Designing an antibody Fv against a DUF1327 domain-containing protein

Target, a DUF1327 domain-containing protein from Enterobacterales: MKKFSMKVKSIHLENELVIAAITVYQINSQSIPVLKFDVDIKPEKNANYSLYESLALKKAASLIQQVAEDVAAA

Starting Fv, numbered sequentially along each chain: VH: QVQLVQSGAEVKKPGSSVKVSCKASGGTSNSEETSWVRQAPGQGLEYLGEVFPLTGYTNYNKKFKGRVTITADKSTSTAYMELSSLRSEDTAVYYCARLADEDDEDYQDEDYWGQGTMVTVSS VL: DVVMTQSPLSLPVTLGQPASISCRSSQSDPIFSPDHLRNWFQQRPGQSPRRLIYKVSNRDSGVPDRFSGSGSGTDFTLKISRVEAEDVGVYYCMQDLGHILTFGQGTKLEIK

Structure prediction before any mutation:
Amino acid sequence: MKKFSMKVKSIHLENELVIAAITVYQINSQSIPVLKFDVDIKPEKNANYSLYESLALKKAASLIQQVAEDVAAA
Amino acid sequence: QVQLVQSGAEVKKPGSSVKVSCKASGGTSNSEETSWVRQAPGQGLEYLGEVFPLTGYTNYNKKFKGRVTITADKSTSTAYMELSSLRSEDTAVYYCARLADEDDEDYQDEDYWGQGTMVTVSS
Amino acid sequence: DVVMTQSPLSLPVTLGQPASISCRSSQSDPIFSPDHLRNWFQQRPGQSPRRLIYKVSNRDSGVPDRFSGSGSGTDFTLKISRVEAEDVGVYYCMQDLGHILTFGQGTKLEIK
Repeated sequence: MKKFSMKVKSIHLENELVIAAITVYQINSQSIPVLKFDVDIKPEKNANYSLYESLALKKAASLIQQVAEDVAAA
Repeated sequence: QVQLVQSGAEVKKPGSSVKVSCKASGGTSNSEETSWVRQAPGQGLEYLGEVFPLTGYTNYNKKFKGRVTITADKSTSTAYMELSSLRSEDTAVYYCARLADEDDEDYQDEDYWGQGTMVTVSS
Repeated sequence: DVVMTQSPLSLPVTLGQPASISCRSSQSDPIFSPDHLRNWFQQRPGQSPRRLIYKVSNRDSGVPDRFSGSGSGTDFTLKISRVEAEDVGVYYCMQDLGHILTFGQGTKLEIK
């Protein structure tokens, strides 16, 4: 059974948004990067890297799901 | 060991296009991303973009404003970089590379670079 | 619009002496862990580049222990404890901001 994972590669501030770079890996005998995209998150007071990482991964999953639903409805 | 071999030197006129190939062998050579970097004579390194063969995803340096197109052919383990509307300032050595991913211990742990392809743009 | 600024741009060094190259990113990022974004590359005369240092301070496979990296935040440094003839070349810092890789201008190391 094939597996995928997502990792946040970087997080930085741009135009008052937190930009997180996501890399998706396909896991066979070795993790192979297959997709890279950015998500934007609104800044949070007293946030640390771990919080932004969690928010970024959640938003990435949500965006992928929404795209799949939009394509299917068309 | 991964090995990257690029196509040979090219001389081009301004306004034309050039397409440089990068053939990979070894490892998971038809599945791994390929990045492109250029170096004008006596100048530093400049990132152009990358392609992920499994998904076709590409990422381009916006500085080139759509003049660069990067593609991959999984069946031949070959990536291509095409630069259009050539100018004299595009004269450079063009490298393909597979840059190591620092955040994944299972991904390759060293980078690999092609030998470089000299592209000369002159009238 | 991230700029990576290296200093010095030209570095003549006597054999056996130390060398130090600085790199500064214009991107301020005090909350995040920018260390994993910082790399150093070496390009010997007539050769393709190769990575020396990743994640600020980790030497790549086959890199001699006379090379070391350090730094935090926007400032980081490559040091060579005792320069050898084979170290001649151009050194580049690099930062990956997810959608673009940014190299410094390069520092040309020469034996004087």

Every structure and every shift in binding described here is computed, not measured.

Trial 1. My read on heavy E to F at position 33 with heavy Y to V at position 107 is a probable loss in predicted affinity. The pair replaces a CDR-H1 acid with a ring and shrinks a CDR-H3 aromatic. Neither design docks reliably, so contacts cannot explain the result, and the starting design remains the incumbent.

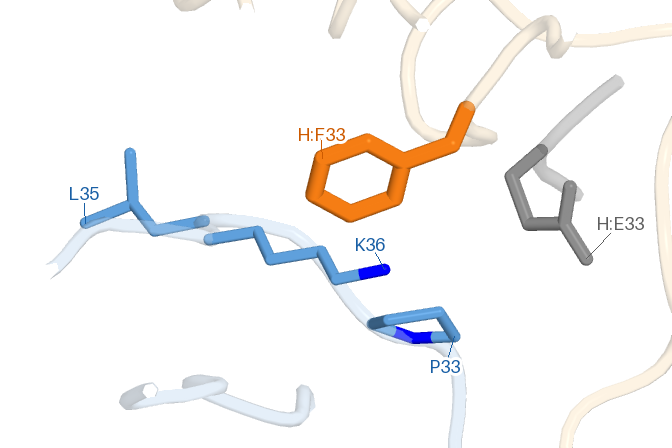
Heavy E to F at position 33 near target P33, L35 and K36, with the old side chain gray, the new one orange and target residues blue. Only one of the repeated predictions is pictured each time, with dashes for its possible hydrogen bonds; a bond that most other predictions lack is treated as absent in the text.

Trial 2. Computationally, the binder carrying heavy F to L at position 52 binds more favorably than the incumbent. The Fv, previously without a settled placement, now rests this CDR-H2 leucine against target P33, V34 and L35. A smaller, flexible side chain may fit that hydrophobic strand better than a rigid ring. The substitution is carried forward.

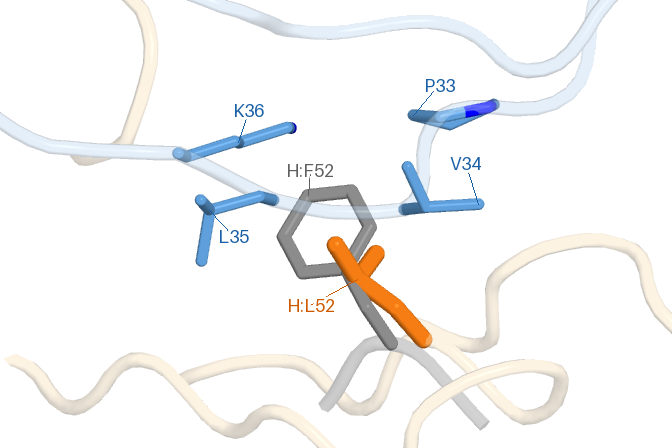
Heavy F to L at position 52, with target P33, V34, L35 and K36.

Trial 3. With light F to Y at position 32, binding holds steady, per the model. In CDR-L1, phenylalanine lies against target I11 and Y52, whereas tyrosine meets target I11, H12 and Y49. Light D1 also stops crowding the like-charged target E14. The rearrangement seems an even trade, and the incumbent stays.

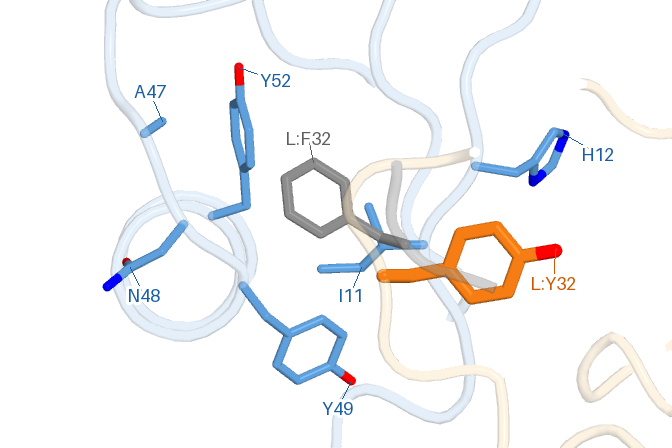
Light F to Y at position 32, with target I11, H12, Y49 and Y52.

Trial 4. Taken on its own, heavy L to V at position 52 appears to disfavor predicted binding. Leucine covers target P33, V34 and L35, but with valine the complex has no dependable arrangement. Valine may be too short to reach the strand, where phenylalanine is perhaps too bulky. Leucine is retained.

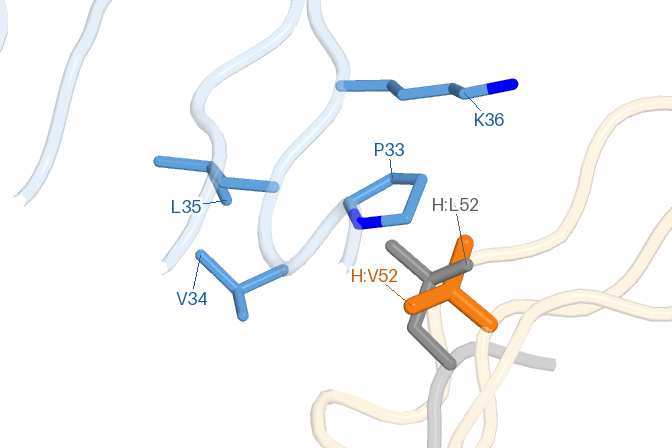
Heavy L to V at position 52, with target P33, V34, L35 and K36.

Trial 5. Swap heavy E to Q at position 50 and light D to I at position 29, and the modelled binder ends up binding much like the incumbent. The CDR-H2 salt bridge to target K36 becomes a hydrogen bond, suggesting that a neutral polar partner can serve. In CDR-L1, isoleucine gives up a faint contact with target L13. Neither is kept.

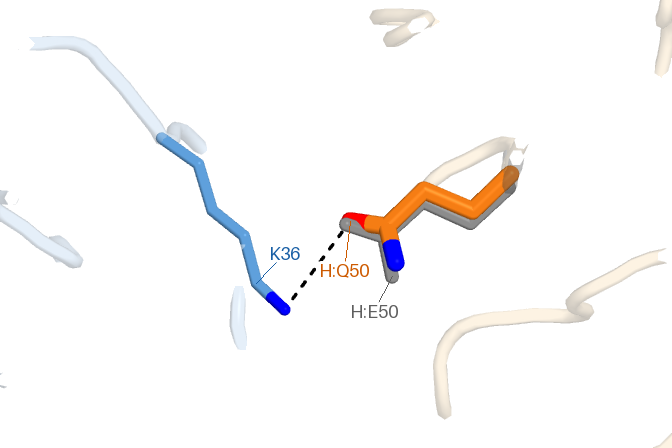
Heavy E to Q at position 50, with target K36.

Trial 6. As I see it, heavy D to E at position 103 with heavy Y to G at position 107 is a non-event for predicted binding. The longer CDR-H3 acid keeps a backbone hydrogen bond to target K7 but loses the salt bridge to target K9. Glycine abandons tyrosine's packing against target S31 and only grazes target Q30. The lost contacts look dispensable, and the incumbent stands.

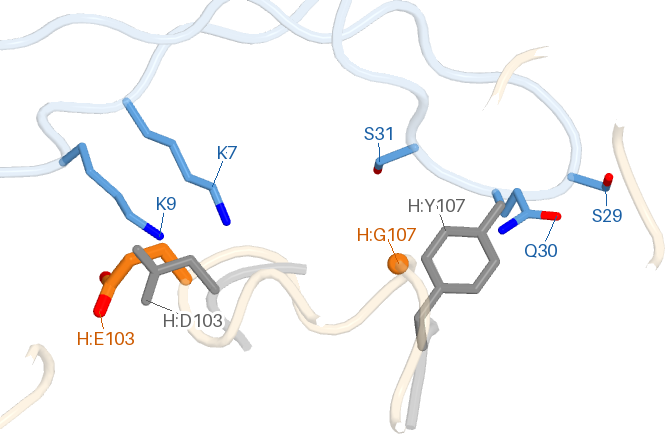
Heavy D to E at position 103 and Y to G at position 107, with target K7, K9, Q30 and S31.

Trial 7. My read on heavy S to I at position 31 with light P to N at position 34 is probably no real difference in computed affinity. The CDR-H1 residue loses its glancing contact with target I32. In CDR-L1, proline sits against target Y49, while asparagine meets target S10 and hydrogen-bonds to the backbone of target I11. These changes may cancel, and neither is adopted.

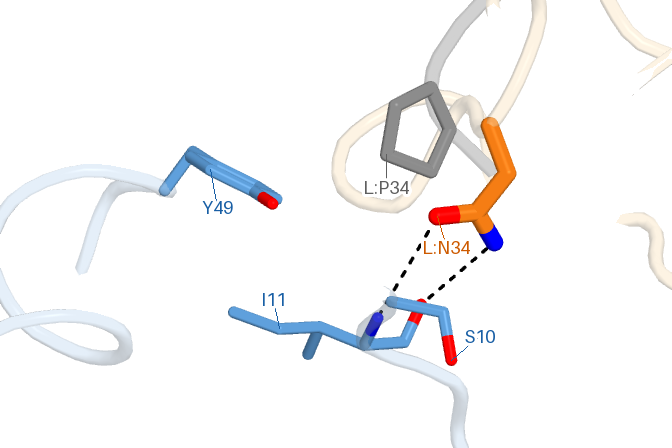
Light P to N at position 34, with target S10, I11 and Y49.

Trial 8. Computationally, the binder carrying light S to D at position 33 binds comparably to the incumbent. The CDR-L1 serine has no lasting contact, and aspartate merely brushes target Y49. Elsewhere, the heavy D103 backbone bond to target K7 disappears, as does the unfavorable approach of light D1 to target E14. The position looks peripheral, and serine stays.

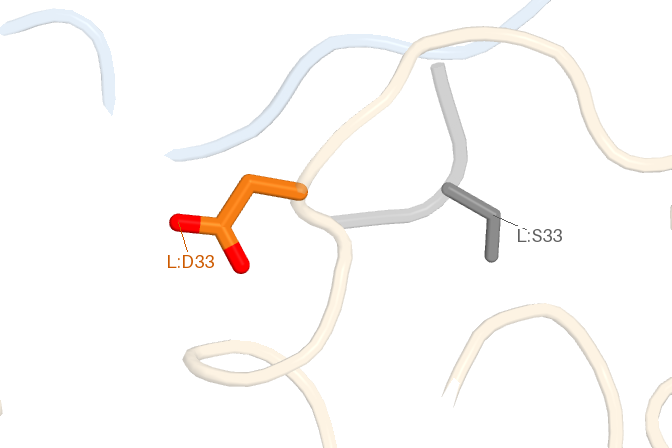
Light S to D at position 33, with the old binder laid onto the new pose and no target residue near enough to draw.

Trial 9. With heavy E to W at position 33 and light L to A at position 37, binding drops, per the model. In the incumbent, the glutamate contacts target P33 and the CDR-L1 leucine lies against target K9 and S10. The variant cannot be placed with confidence. Crowding by tryptophan, packing lost with alanine, or both could be responsible. The pair is discarded.

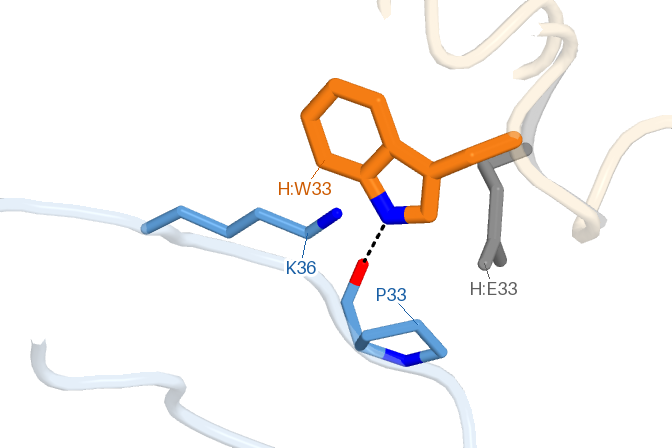
Heavy E to W at position 33, with target P33 and K36.

Trial 10. Taken together, heavy L to I at position 54 and light S to V at position 33 appear neutral for predicted binding. The CDR-H2 isoleucine retains target I32 and V34 but leaves target Q26, so the hydrophobic partners may matter more. Light position 33 makes no stable contact either way. The incumbent is unchanged.

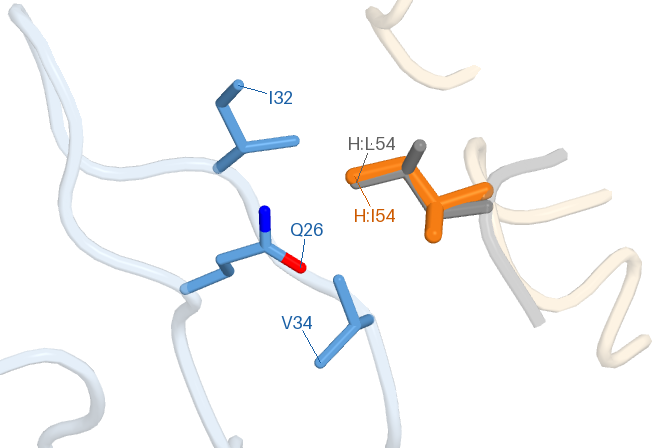
Heavy L to I at position 54, with target Q26, I32 and V34.

Trial 11. Swap heavy S to V at position 31, and the binder is expected to bind about as well as the incumbent. Valine settles against target I32, which serine only skims. Heavy D106, light Q27 and light L97 also gain packing with target Q30, H12 and S10, respectively. The added contacts bring no evident benefit, and serine remains.

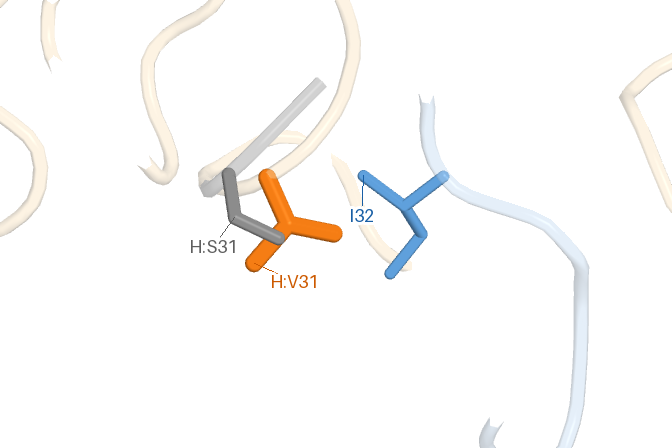
Heavy S to V at position 31, with target I32.

Trial 12. The way I see it, heavy E to N at position 32 with heavy D to E at position 103 makes little difference to modelled binding. The CDR-H1 residue stays marginal, now grazing target I32 as well as Q30. Heavy E103 again keeps the backbone bond to target K7 without the bridge to target K9, another sign that this bridge contributes little. Neither substitution goes forward.

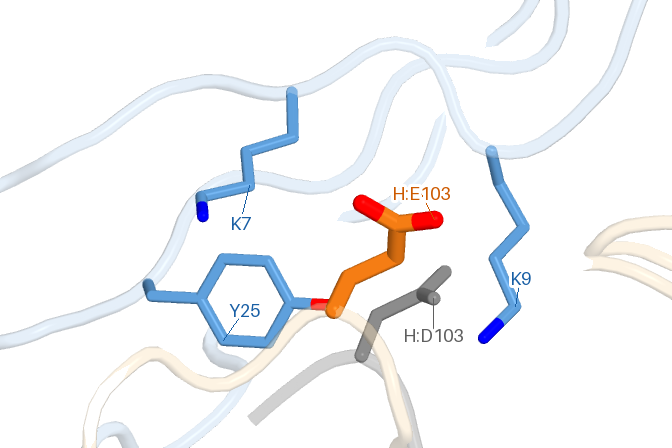
Heavy D to E at position 103, with target K7, K9 and Y25.

Trial 13. My read on light D to R at position 29 with light F to I at position 32 is that predicted affinity probably stays level. Aspartate only brushes target L13, whereas arginine lies against target E14. Isoleucine keeps target I11 and Y52, adds target V18, and forms a backbone-to-backbone hydrogen bond with target I11. The contacts do not explain the lack of gain, and the incumbent stays.

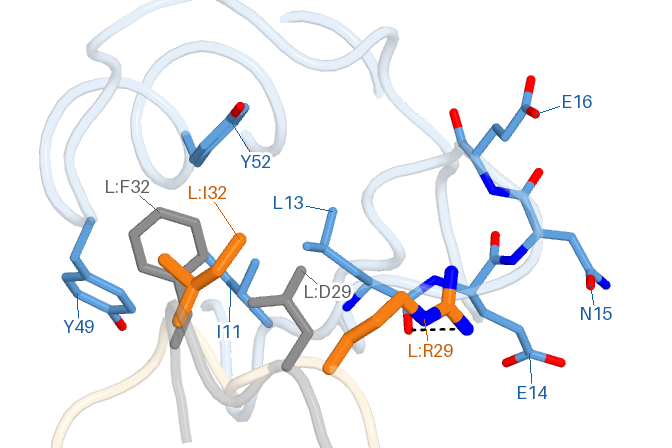
Light F to I at position 32 and D to R at position 29, with target I11, L13, E14 and Y52.

Trial 14. Computationally, the binder carrying heavy Y to W at position 57 and heavy E to Y at position 102 binds more favorably than the incumbent. The CDR-H2 tryptophan preserves the packing against target L35 and K36 and the hydrogen bond to that lysine's backbone. Heavy position 102, in CDR-H3, has no persistent contact before or after. Light L97 gains target S10, while heavy D104 loses a hydrogen bond to target S31. A broader ring or an indirect loop effect might help, but the two cannot be separated. Both are carried forward.

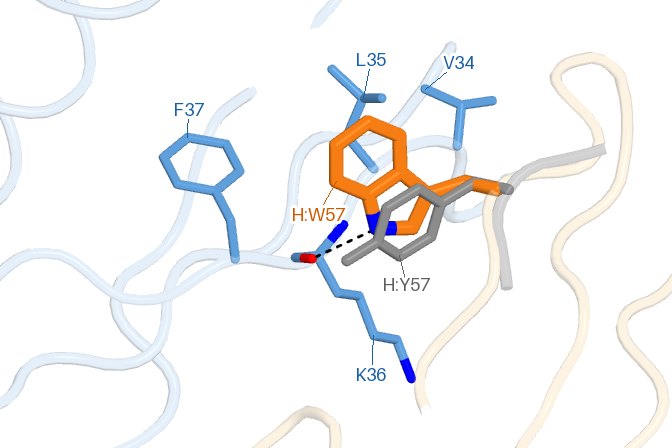
Heavy Y to W at position 57, with target V34, L35, K36 and F37.

Trial 15. With heavy L to Y at position 54 and heavy W to F at position 57, binding falls, per the model. Tyrosine presses on target Q26 and I32, where the incumbent's leucine only skims target Q26 and V34. Phenylalanine still covers target L35 and K36, but its ring cannot hydrogen-bond to the backbone as tyrosine and tryptophan do. That is a plausible cause, though it is not isolated, and the salt bridge from heavy K62 to target E14 also goes. Both substitutions are dropped.

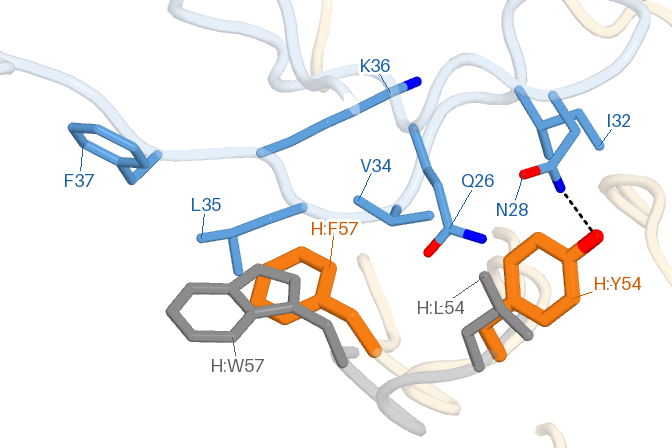
Heavy W to F at position 57 and L to Y at position 54, with target Q26, I32, V34, L35 and K36.

Trial 16. Taken on its own, light H to Y at position 99 appears neutral for computed binding. This CDR-L3 residue keeps its packing and hydrogen bond with target D38 while exchanging target K36 for A21, and light L97 leaves target S10. Either polar ring seems adequate, and the incumbent stands.

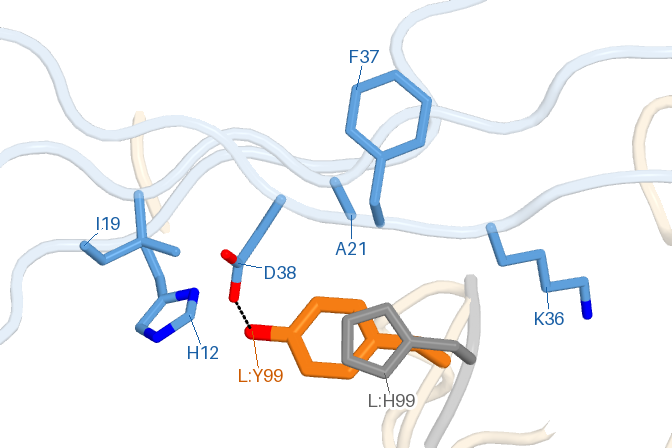
Light H to Y at position 99, with target A21, K36 and D38.

Trial 17. Swap light S to N at position 33 and light H to T at position 99, and the Fv ends up a far stronger predicted binder. Asparagine loses serine's slight contact with target Y49. Threonine keeps the packing with target K36 and D38 and the hydrogen bond to the latter, and adds target F37. Heavy N59 now hydrogen-bonds to the backbone of target K36, and light D96 replaces heavy D103 in bridging to target K9. The compact threonine may let the loops seat more closely, but neither substitution is tested alone. Both are kept.

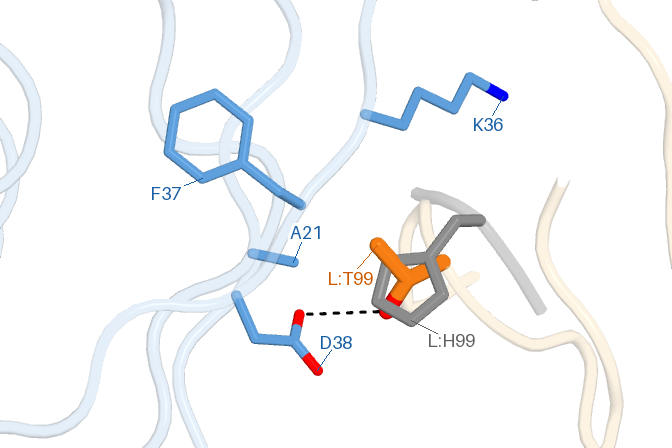
Light H to T at position 99, with target A21, K36, F37 and D38.

The best design overall comes from trial 17. It carries heavy L52, W57 and Y102 with light N33 and T99, has a confidently modelled interface, and is predicted to bind far better than the start.

Final Fv: VH: QVQLVQSGAEVKKPGSSVKVSCKASGGTSNSEETSWVRQAPGQGLEYLGEVLPLTGWTNYNKKFKGRVTITADKSTSTAYMELSSLRSEDTAVYYCARLADYDDEDYQDEDYWGQGTMVTVSS VL: DVVMTQSPLSLPVTLGQPASISCRSSQSDPIFNPDHLRNWFQQRPGQSPRRLIYKVSNRDSGVPDRFSGSGSGTDFTLKISRVEAEDVGVYYCMQDLGTILTFGQGTKLEIK

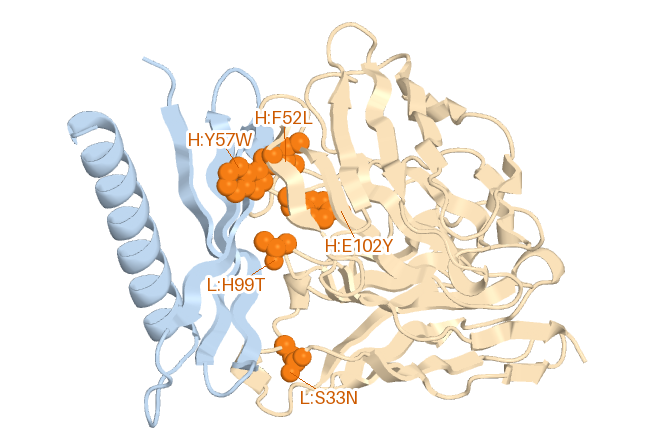
The whole final complex, with the target pale blue, the binder pale orange and the side chains that differ from the start as orange spheres.

The predictions favor a binder that follows the target strand from I32 to D38, combining hydrophobic packing with backbone hydrogen bonds. Heavy position 52 prefers leucine, the clearest single-position result. Heavy position 57 seems to want a ring that can donate a hydrogen bond, and light position 99 a hydrogen-bonding partner for target D38. The best design uses tryptophan and threonine there, though each arrives alongside another substitution. Target K36 is the hub, with heavy E33 and E50 pairing with its charge and heavy W57 and N59 holding its backbone.

Along target K7 to L13, the favored design offers acids to the lysines, through heavy D104 and light D96, and hydrophobic packing through light F32, L37 and L97. Heavy positions 31 and 103 and light positions 29 and 32 tolerate the changes tried, but extra contacts there do not ensure a predicted gain. The predictions argue against phenylalanine or valine at heavy position 52. More tentatively, because the evidence comes from pairs, they disfavor large aromatics at heavy position 33, alanine at light position 37, and heavy F57 combined with heavy Y54.